The starting design was a nanobody of 124 residues, and the modelling could not settle on how it sat against its target, a DUF2750 domain-containing protein from Chitinophaga. Everything we will see, structures and binding outcomes alike, came from computation rather than measurement.

Here is the target: MIDQEEIDNLLAASALDRVEYCIEQIVEAAQVWVLGTESGFTMFTQDEQGVFPVWPYAEFAELLRTGEEKPEAIALERFLQHYLPHFKEQGYKIAIMPLPTGKGVVVSTHDFAEYIQVAQEADDAF

And the starting nanobody: QVQLVESVGGLVQPGDSLRLSCAASGPTFRIYNMAWFRQVPGKEREFVSHIFLESIIVYADSVEGRFTISRDSAKRTVYLQMNTLAPEDTAAYYCAAYLGRRPLSSNPEDFDSWGQGTLVTVSS

Co-folded model of the target and the binder:
Amino acid sequence: MIDQEEIDNLLAASALDRVEYCIEQIVEAAQVWVLGTESGFTMFTQDEQGVFPVWPYAEFAELLRTGEEKPEAIALERFLQHYLPHFKEQGYKIAIMPLPTGKGVVVSTHDFAEYIQVAQEADDAF
Amino acid sequence: QVQLVESVGGLVQPGDSLRLSCAASGPTFRIYNMAWFRQVPGKEREFVSHIFLESIIVYADSVEGRFTISRDSAKRTVYLQMNTLAPEDTAAYYCAAYLGRRPLSSNPEDFDSWGQGTLVTVSS
């Protein structure tokens, strides 16, 4: 759980700062937050590209909820192994931490997985 | 030790386009962070653009929408497509690389390797 001050800081943050924060927190918590529905997950469109939004905490995902969807946590390993290949097949990319104040940086499923791996190894490196 | 070599710059007129390239060589398995900076004589180096991995890209506000960074990882080369050039874009352009595996901010002090620089002059 995060407080309002942290939320306000990230709402004002640059795109790169949000990317770094999101990946760091996803790796630390070993989970990814998304918007779920009874029948699946919410996808967005950014510049005519279908994107799957991800967040580091429910509180950020909640800022973009507009209907019956709910923030839902997915274990990071499960997200990487089961969901990313499916999104790749469907032609979707990942939007990292979209907020009301700024679109999420859009990355390929490959780059998302690689960035997660890089962040995990940096935590283990000297 | 990574070595960076920029392409030849040029003298162009306002509104023209120019494409710079920077080829990397050295023992690194993969260069995760590559960037472009520029410097007007007598001033500090100014961030232009940064690419992490293949698609995590940041631009300085002054060039966003006009400049495009890209890379060819197989050739270990980064590119800067500069469109709609203006006299204020006149500078020495430097390519930079960080050998670490985390994305960097726009701070030039964090980069490990630098090219020699190439002059771009946009006539006034």
């Amino acid at each position: 759980m995060i407080d309002q001050e942290e939320i306000d800081n990230l709402l004002a943050a640059s795109a790169l700062d949000r990317v770094e924060y999101c990946i760091e927190q996803i790796v630390e918590a070993a989970q990814v937050w998304v918007l779920g529905t009874e029948s699946g997950f919410t996808m967005f469109t950014q510049d005519e590209q279908g994107v799957f939004p991800v967040w580091p905490y429910a509180e950020f995902a909640e800022l973009l909820r507009t209907g019956e969807e709910k923030p839902e946590a997915i274990a990071l390993e499960r997200f990487l192994q089961h969901y990313l290949p499916h999104f790749k097949e469907q032609g979707y990319k990942i939007a990292i931490m979209p907020l009301p104040t700024g679109k999420g940086v859009v990355v390929s499923t490959h780059d998302f997985a690689e960035y997660i791996q890089v962040a995990q190894e940096a935590d283990d490196a000297f | 030790q990574v070595q960076l070599v920029e392409s030849v710059g040029g003298l162009v007129q306002p509104g023209d386009s120019l494409r710079l390239s920077c080829a990397a060589s050295g023992p690194t398995f993969r260069i995760y962070n590559m960037a472009w900076f520029r410097q007007v004589p007598g001033k500090e180096r100014e961030f232009v653009s940064h690419i992490f991995l293949e698609s995590i890209i940041v631009y300085a506000d002054s060039v966003e929408g006009r400049f495009t960074i890209s890379r060819d990882s197989a050739k270990r080369t980064v590119y800067l497509q500069m469109n709609t050039l203006a006299p204020e874009d006149t500078a020495a352009y430097y390519c930079a690389a960080y050998l670490g595996r985390r994305p960097l901010s726009s701070n030039p002090e964090d980069f490990d390797s630098w090219g020699q620089g190439t002059l771009v002059t946009v006539s006034s």

Residues are numbered sequentially along each chain, without an antibody scheme. Each round edited the working design, the best so far, and was compared with it.

## Round 1: positions 54 and 104

The first edits were E to R at position 54, in CDR2, and L to M at position 104, in CDR3. What they did to predicted binding was weaken it. Neither version had a reliable placement, so contacts could not say why. Both edits were dropped.

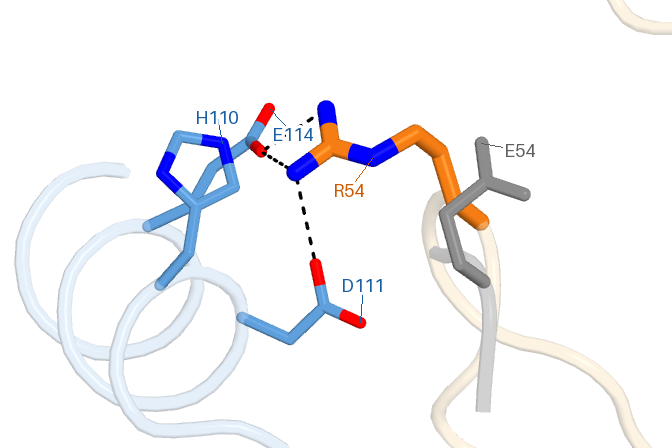
E to R at position 54 near target H110, D111 and E114, with the old side chain gray, the new one orange and target residues blue. Throughout, dashed lines are the polar contacts of just the one model drawn; only those that persist from model to model count as bonds in the text.

## Round 2: position 30

Next came R to T at position 30, in CDR1. For this variant, the interface was predicted to bind about the same. A positive charge had gone, but the nanobody's placement was uncertain with or without it. R30 stayed.

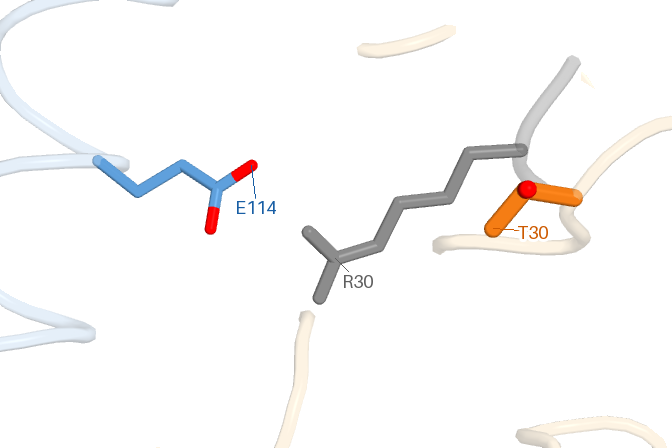
R to T at position 30, with target E114.

## Round 3: positions 57 and 106

This round combined I to K at position 57, in CDR2, with S to D at position 106, in CDR3. In silico, the pair raised affinity. A credible binding arrangement appeared, with K57 grazing target V105 and D106 resting against target L16. Neither contact was a charge pair, and neither edit could take the credit alone. Both entered the working design.

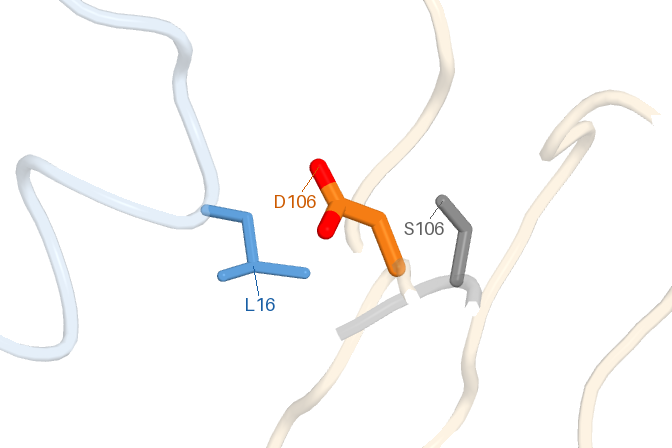
S to D at position 106, with target L16.

## Round 4: position 53

The edit was L to G at position 53, in CDR2. It brought a predicted gain in affinity and was kept. L53 had lain against target D111, E114 and Y115, whereas G53 only brushed D111. But the binder's F52 now met target E114, while its S55 met target V107 and hydrogen-bonded to S108. In CDR3, P103 left target Y115, and L104 lost a backbone hydrogen bond to target E20. Removing the side chain probably let CDR2 settle more closely.

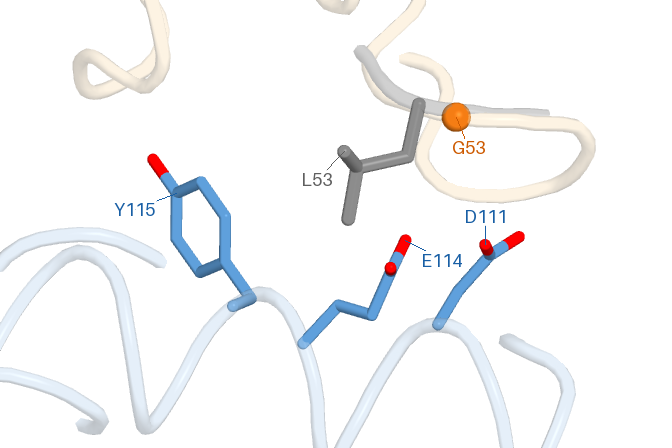
L to G at position 53, with target D111, E114 and Y115.

## Round 5: position 32

In CDR1 came Y to L at position 32. For predicted binding, it was beneficial, and it carried forward. Y32 had skimmed target E114, and L32 skimmed both E114 and V118. More telling, the binder's R101 traded a hydrogen bond to target Q117 for a salt bridge with E114, and its P103 moved from target V118 to Y115. The benefit may therefore have come through CDR3.

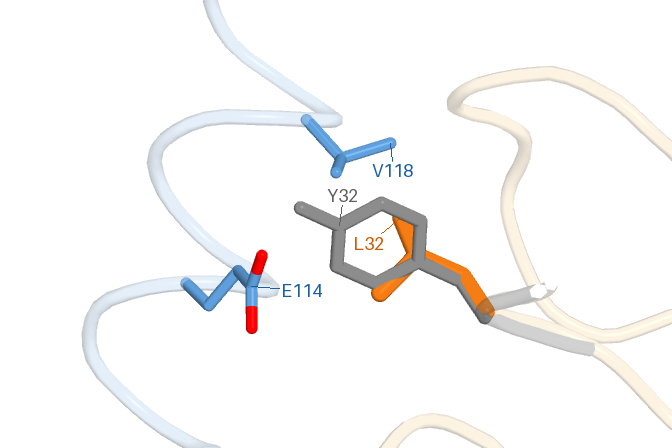
Y to L at position 32, with target E114 and V118.

## Round 6: position 30

R to T at position 30 came up again. What it did this time was sharply weaken predicted binding. R30 now formed a salt bridge with target E114, which a short, neutral threonine cannot make, and the variant had no dependable placement. The same edit had been neutral earlier, presumably because there was no settled interface to lose. R30 was retained.

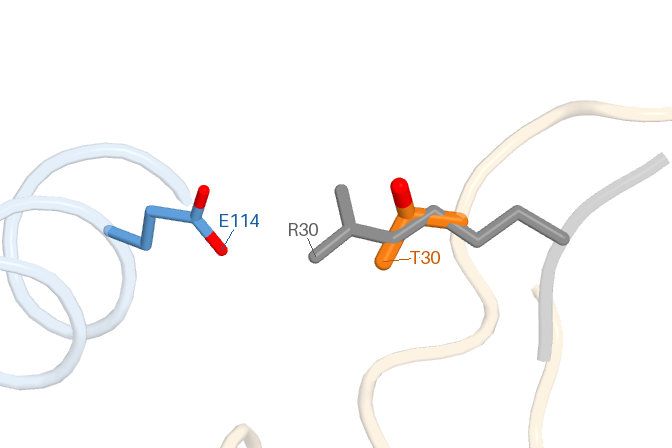
R to T at position 30, shown with target E114.

## Round 7: positions 28 and 29

Two CDR1 edits arrived together, T to A at position 28 and F to E at position 29. For this variant, the modelled interface bound better. Neither position held a lasting contact with the target before or after, so contacts did not explain the result. Both edits joined the working design.

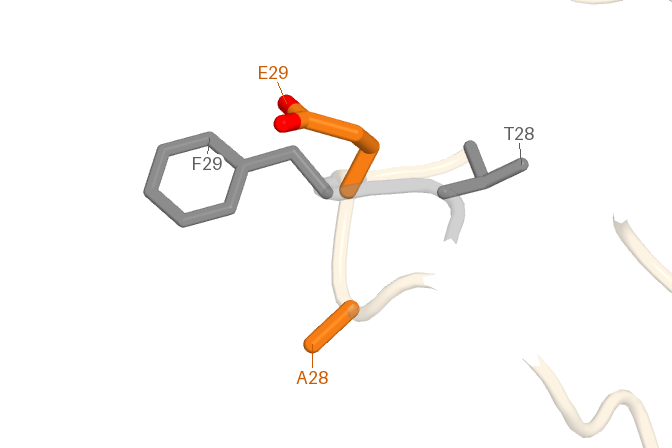
T to A at position 28 and F to E at position 29, with the old binder laid onto the new pose and no target residue close enough to draw.

## Round 8: position 101

Then came R to L at position 101, in CDR3. In silico, it lowered affinity greatly. R101 had formed salt bridges with target E114 and E121 and leaned against V118 and E121. Leucine lay instead against target E20, I23 and Y115. The binder's L32 pressed closer to target E114, but L104 lost its backbone hydrogen bond to target Y115. Hydrophobic contact apparently could not replace the charge pairs, and R101 stayed.

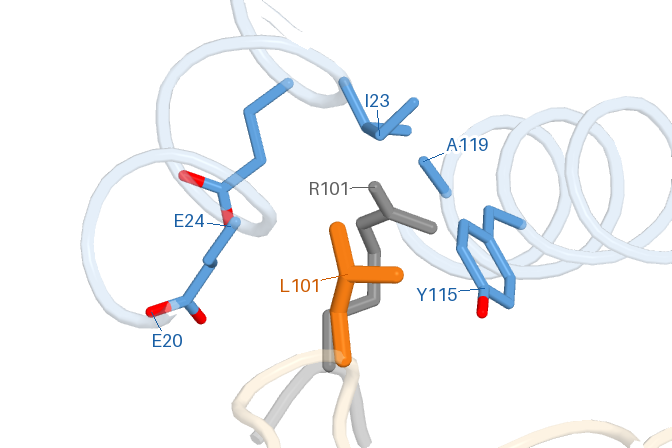
R to L at position 101, with the old binder laid onto the new pose, near target E20, I23, E24, Y115 and A119.

## Round 9: position 57

The edit was K to W at position 57. It produced a large predicted loss of affinity and was discarded. K57 had only grazed target V105, yet with tryptophan the nanobody's placement became uncertain. Bulk or the lost charge might have mattered, but so faint a contact explained little.

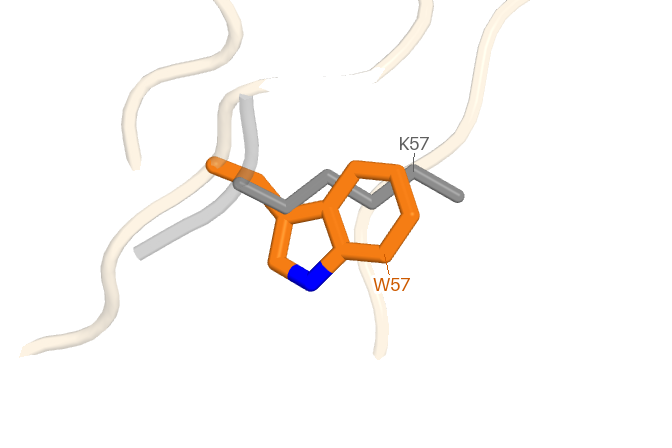
K to W at position 57, with no target residue close enough to draw.

## Round 10: position 101

Here we had R to N at position 101. For predicted binding, it was strongly detrimental. Asparagine is polar but short and uncharged, and it merely brushed target V118 and E121, with both salt bridges gone. The binder's P103 and the backbone of L104 picked up target E20, evidently without compensating. The working design stood.

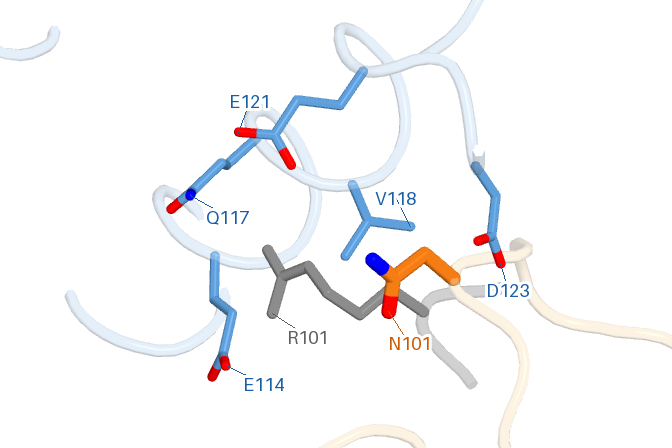
R to N at position 101, with target E114, Q117, V118, E121 and D123.

## Round 11: positions 55 and 105

This round paired S to N at position 55, in CDR2, with S to W at position 105, in CDR3. What they did to computed binding was weaken it severely, and neither was kept. S55 had nestled against target V107 and hydrogen-bonded to S108 and D111, while S105 just reached target L16. The variant had no trustworthy placement. Disturbing those hydrogen bonds was a plausible cause, though the tryptophan could also have been responsible.

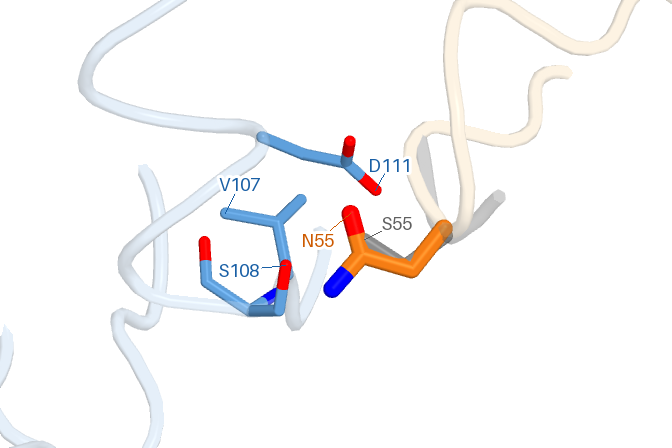
S to N at position 55, with the variant laid onto the earlier design's pose, near target V107, S108 and D111.

## Round 12: position 101

Next was R to Y at position 101. For this variant, the interface was predicted to bind far worse. Tyrosine kept contact with target V118 but made no salt bridges, and the binder's L104 came away from target L16 and V19. Hydrophobic, polar and aromatic replacements had now all fallen short, suggesting that the site needed arginine's positive charge and reach. R101 remained.

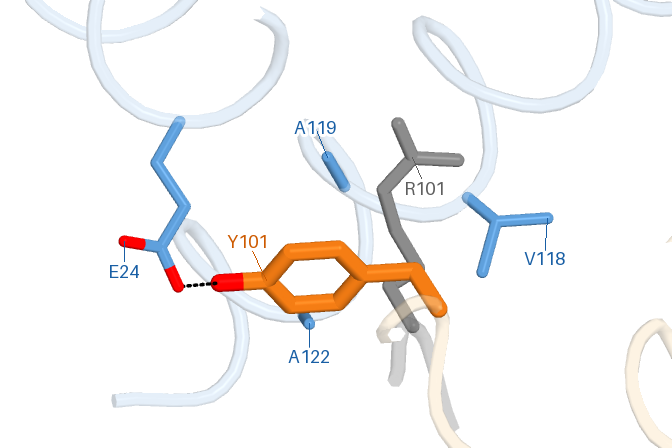
R to Y at position 101, with the old binder laid onto the new pose, near target E24, V118, A119 and A122.

## Round 13: positions 32 and 104

The edits were L back to Y at position 32 and L to P at position 104. In silico, they cut affinity heavily, and both were dropped. L104 had touched target L16, V19 and Y115, with a backbone hydrogen bond to Y115. Proline, which has no backbone NH, kept only nonpolar contact with Y115. Y32 skimmed target E114 but no longer V118. Elsewhere, the binder's R30 lost its salt bridge, R101 stopped leaning on target E121 and bonded to Q117, and P103 gained target V118. Either edit could have contributed.

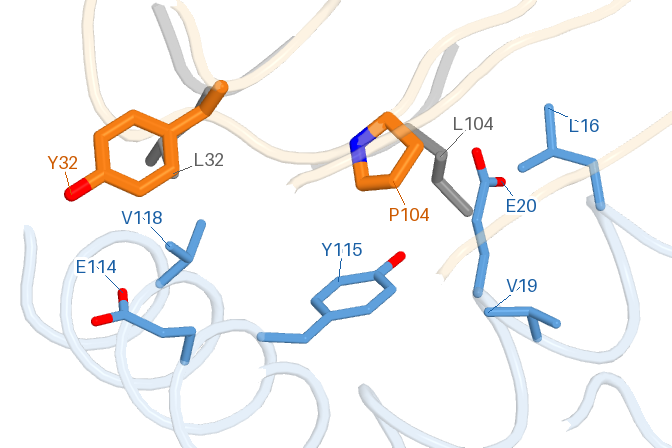
L to P at position 104 and L to Y at position 32, with target L16, V19, E20, E114, Y115 and V118.

## Round 14: position 104

This time L to V at position 104 came alone. The result was a steep predicted loss of affinity, with no reliable placement. Valine is hydrophobic too, but shorter and branched next to the backbone, so it probably could not span target L16, V19 and Y115 as leucine had. L104 stayed.

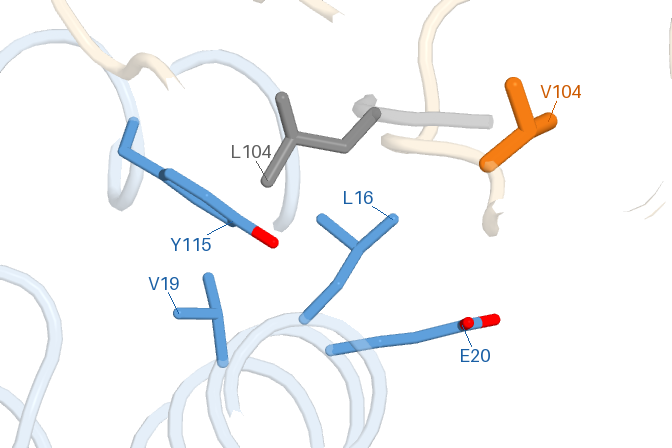
L to V at position 104, with target L16, V19, E20 and Y115.

## Round 15: positions 55 and 105

Now came S to Y at position 55 with S to R at position 105. For predicted binding, the pair was highly detrimental and was set aside. The placement became uncertain, leaving no support for the old contacts with target V107, S108, D111 and L16. Both serines had again grown larger, so crowding was plausible, but at which position remained unknown.

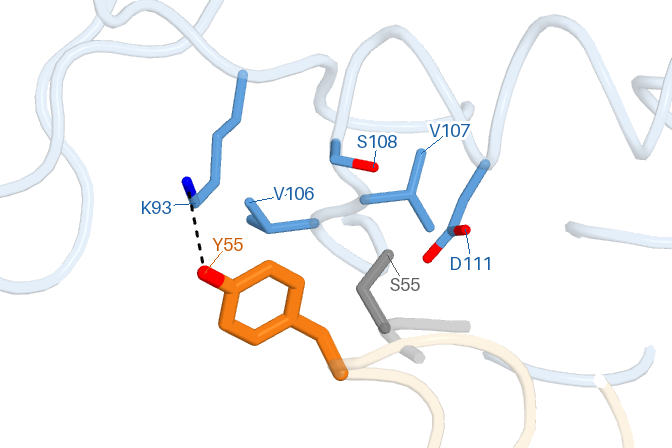
S to Y at position 55, with target K93, V106, V107, S108 and D111.

## Round 16: position 32

The edit was L to I at position 32. What it did to modelled binding was weaken it greatly, so L32 stayed. Isoleucine lost leucine's light touch on target E114 and V118. As in round 13, the binder's R30 lost its salt bridge, and R101 eased off target E121 and bonded to Q117. Leucine's particular shape seemed to help position both arginines.

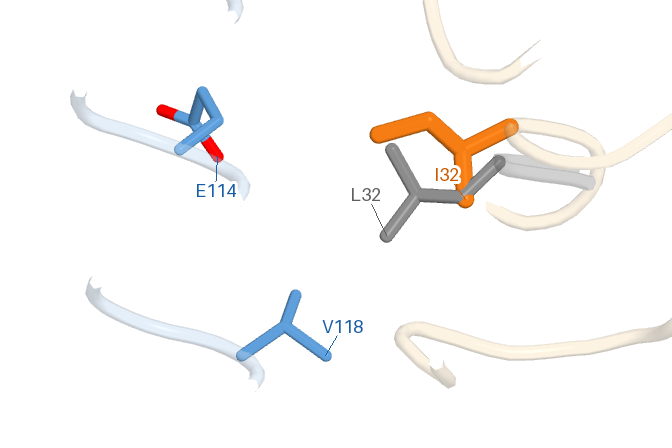
L to I at position 32, with target E114 and V118.

## Round 17: positions 56 and 104

This round joined I to F at position 56, in CDR2, with L to K at position 104. For this variant, the interface was predicted to bind much worse, and no dependable placement emerged. I56 had fitted against target V107, D111 and Y115, and L104 against target L16, V19 and Y115. A bulky ring at the first site or a charge at the second could have spoiled the fit. Neither edit was kept.

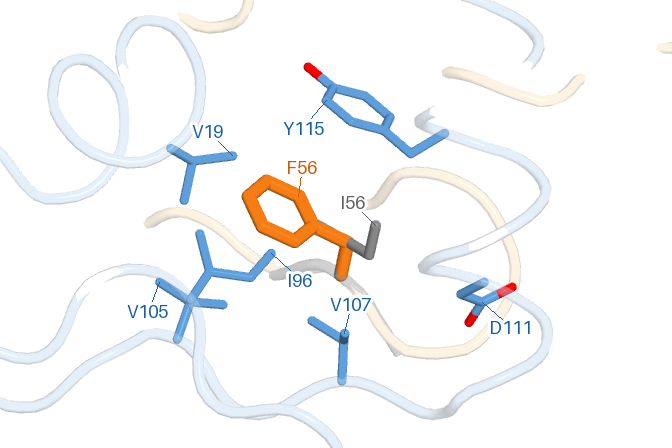
I to F at position 56, with the variant laid onto the earlier design's pose, near target V19, I96, V105, V107, D111 and Y115.

## What the target wanted

The best design came from round 7, and this was its sequence: QVQLVESVGGLVQPGDSLRLSCAASGPAERILNMAWFRQVPGKEREFVSHIFGESIKVYADSVEGRFTISRDSAKRTVYLQMNTLAPEDTAAYYCAAYLGRRPLSDNPEDFDSWGQGTLVTVSS

It carried A28, E29, L32, G53, K57 and D106. Its predicted binding was far better than at the start, with a confidently modelled interface.

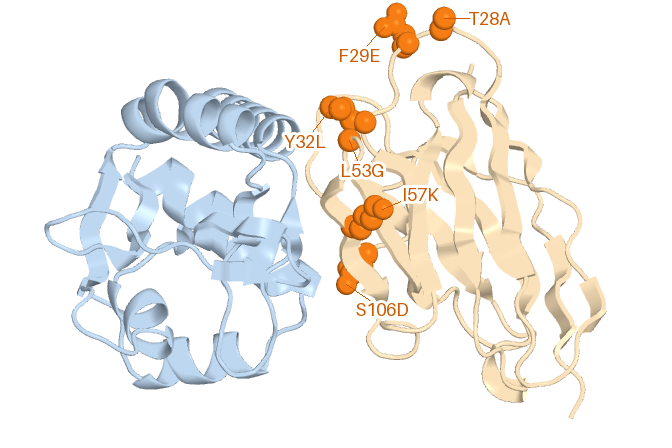
The whole final complex, with the target pale blue, the binder pale orange and side chains that differ from the start as orange spheres.

The predictions favored three things. First was positive charge facing the target's acidic helix, with the binder's R30 pairing with E114, and its R101 with both E114 and E121.

Second was well-fitted hydrophobic contact around target Y115, supplied by the binder's F52, I56, P103 and L104. Leucine at 104 also reached target L16 and V19, while the binder's V58 and D106 rested against L16.

Third was a compact CDR2, with glycine at 53, the backbone of E54 bonding to target D111, and S55 bonding to target S108 and D111.

The predictions argued against removing either arginine, putting tyrosine or isoleucine at 32, shortening L104 or placing tryptophan at 57. Larger residues at 55, 56 and 105 also looked risky, although they were only ever tried in pairs.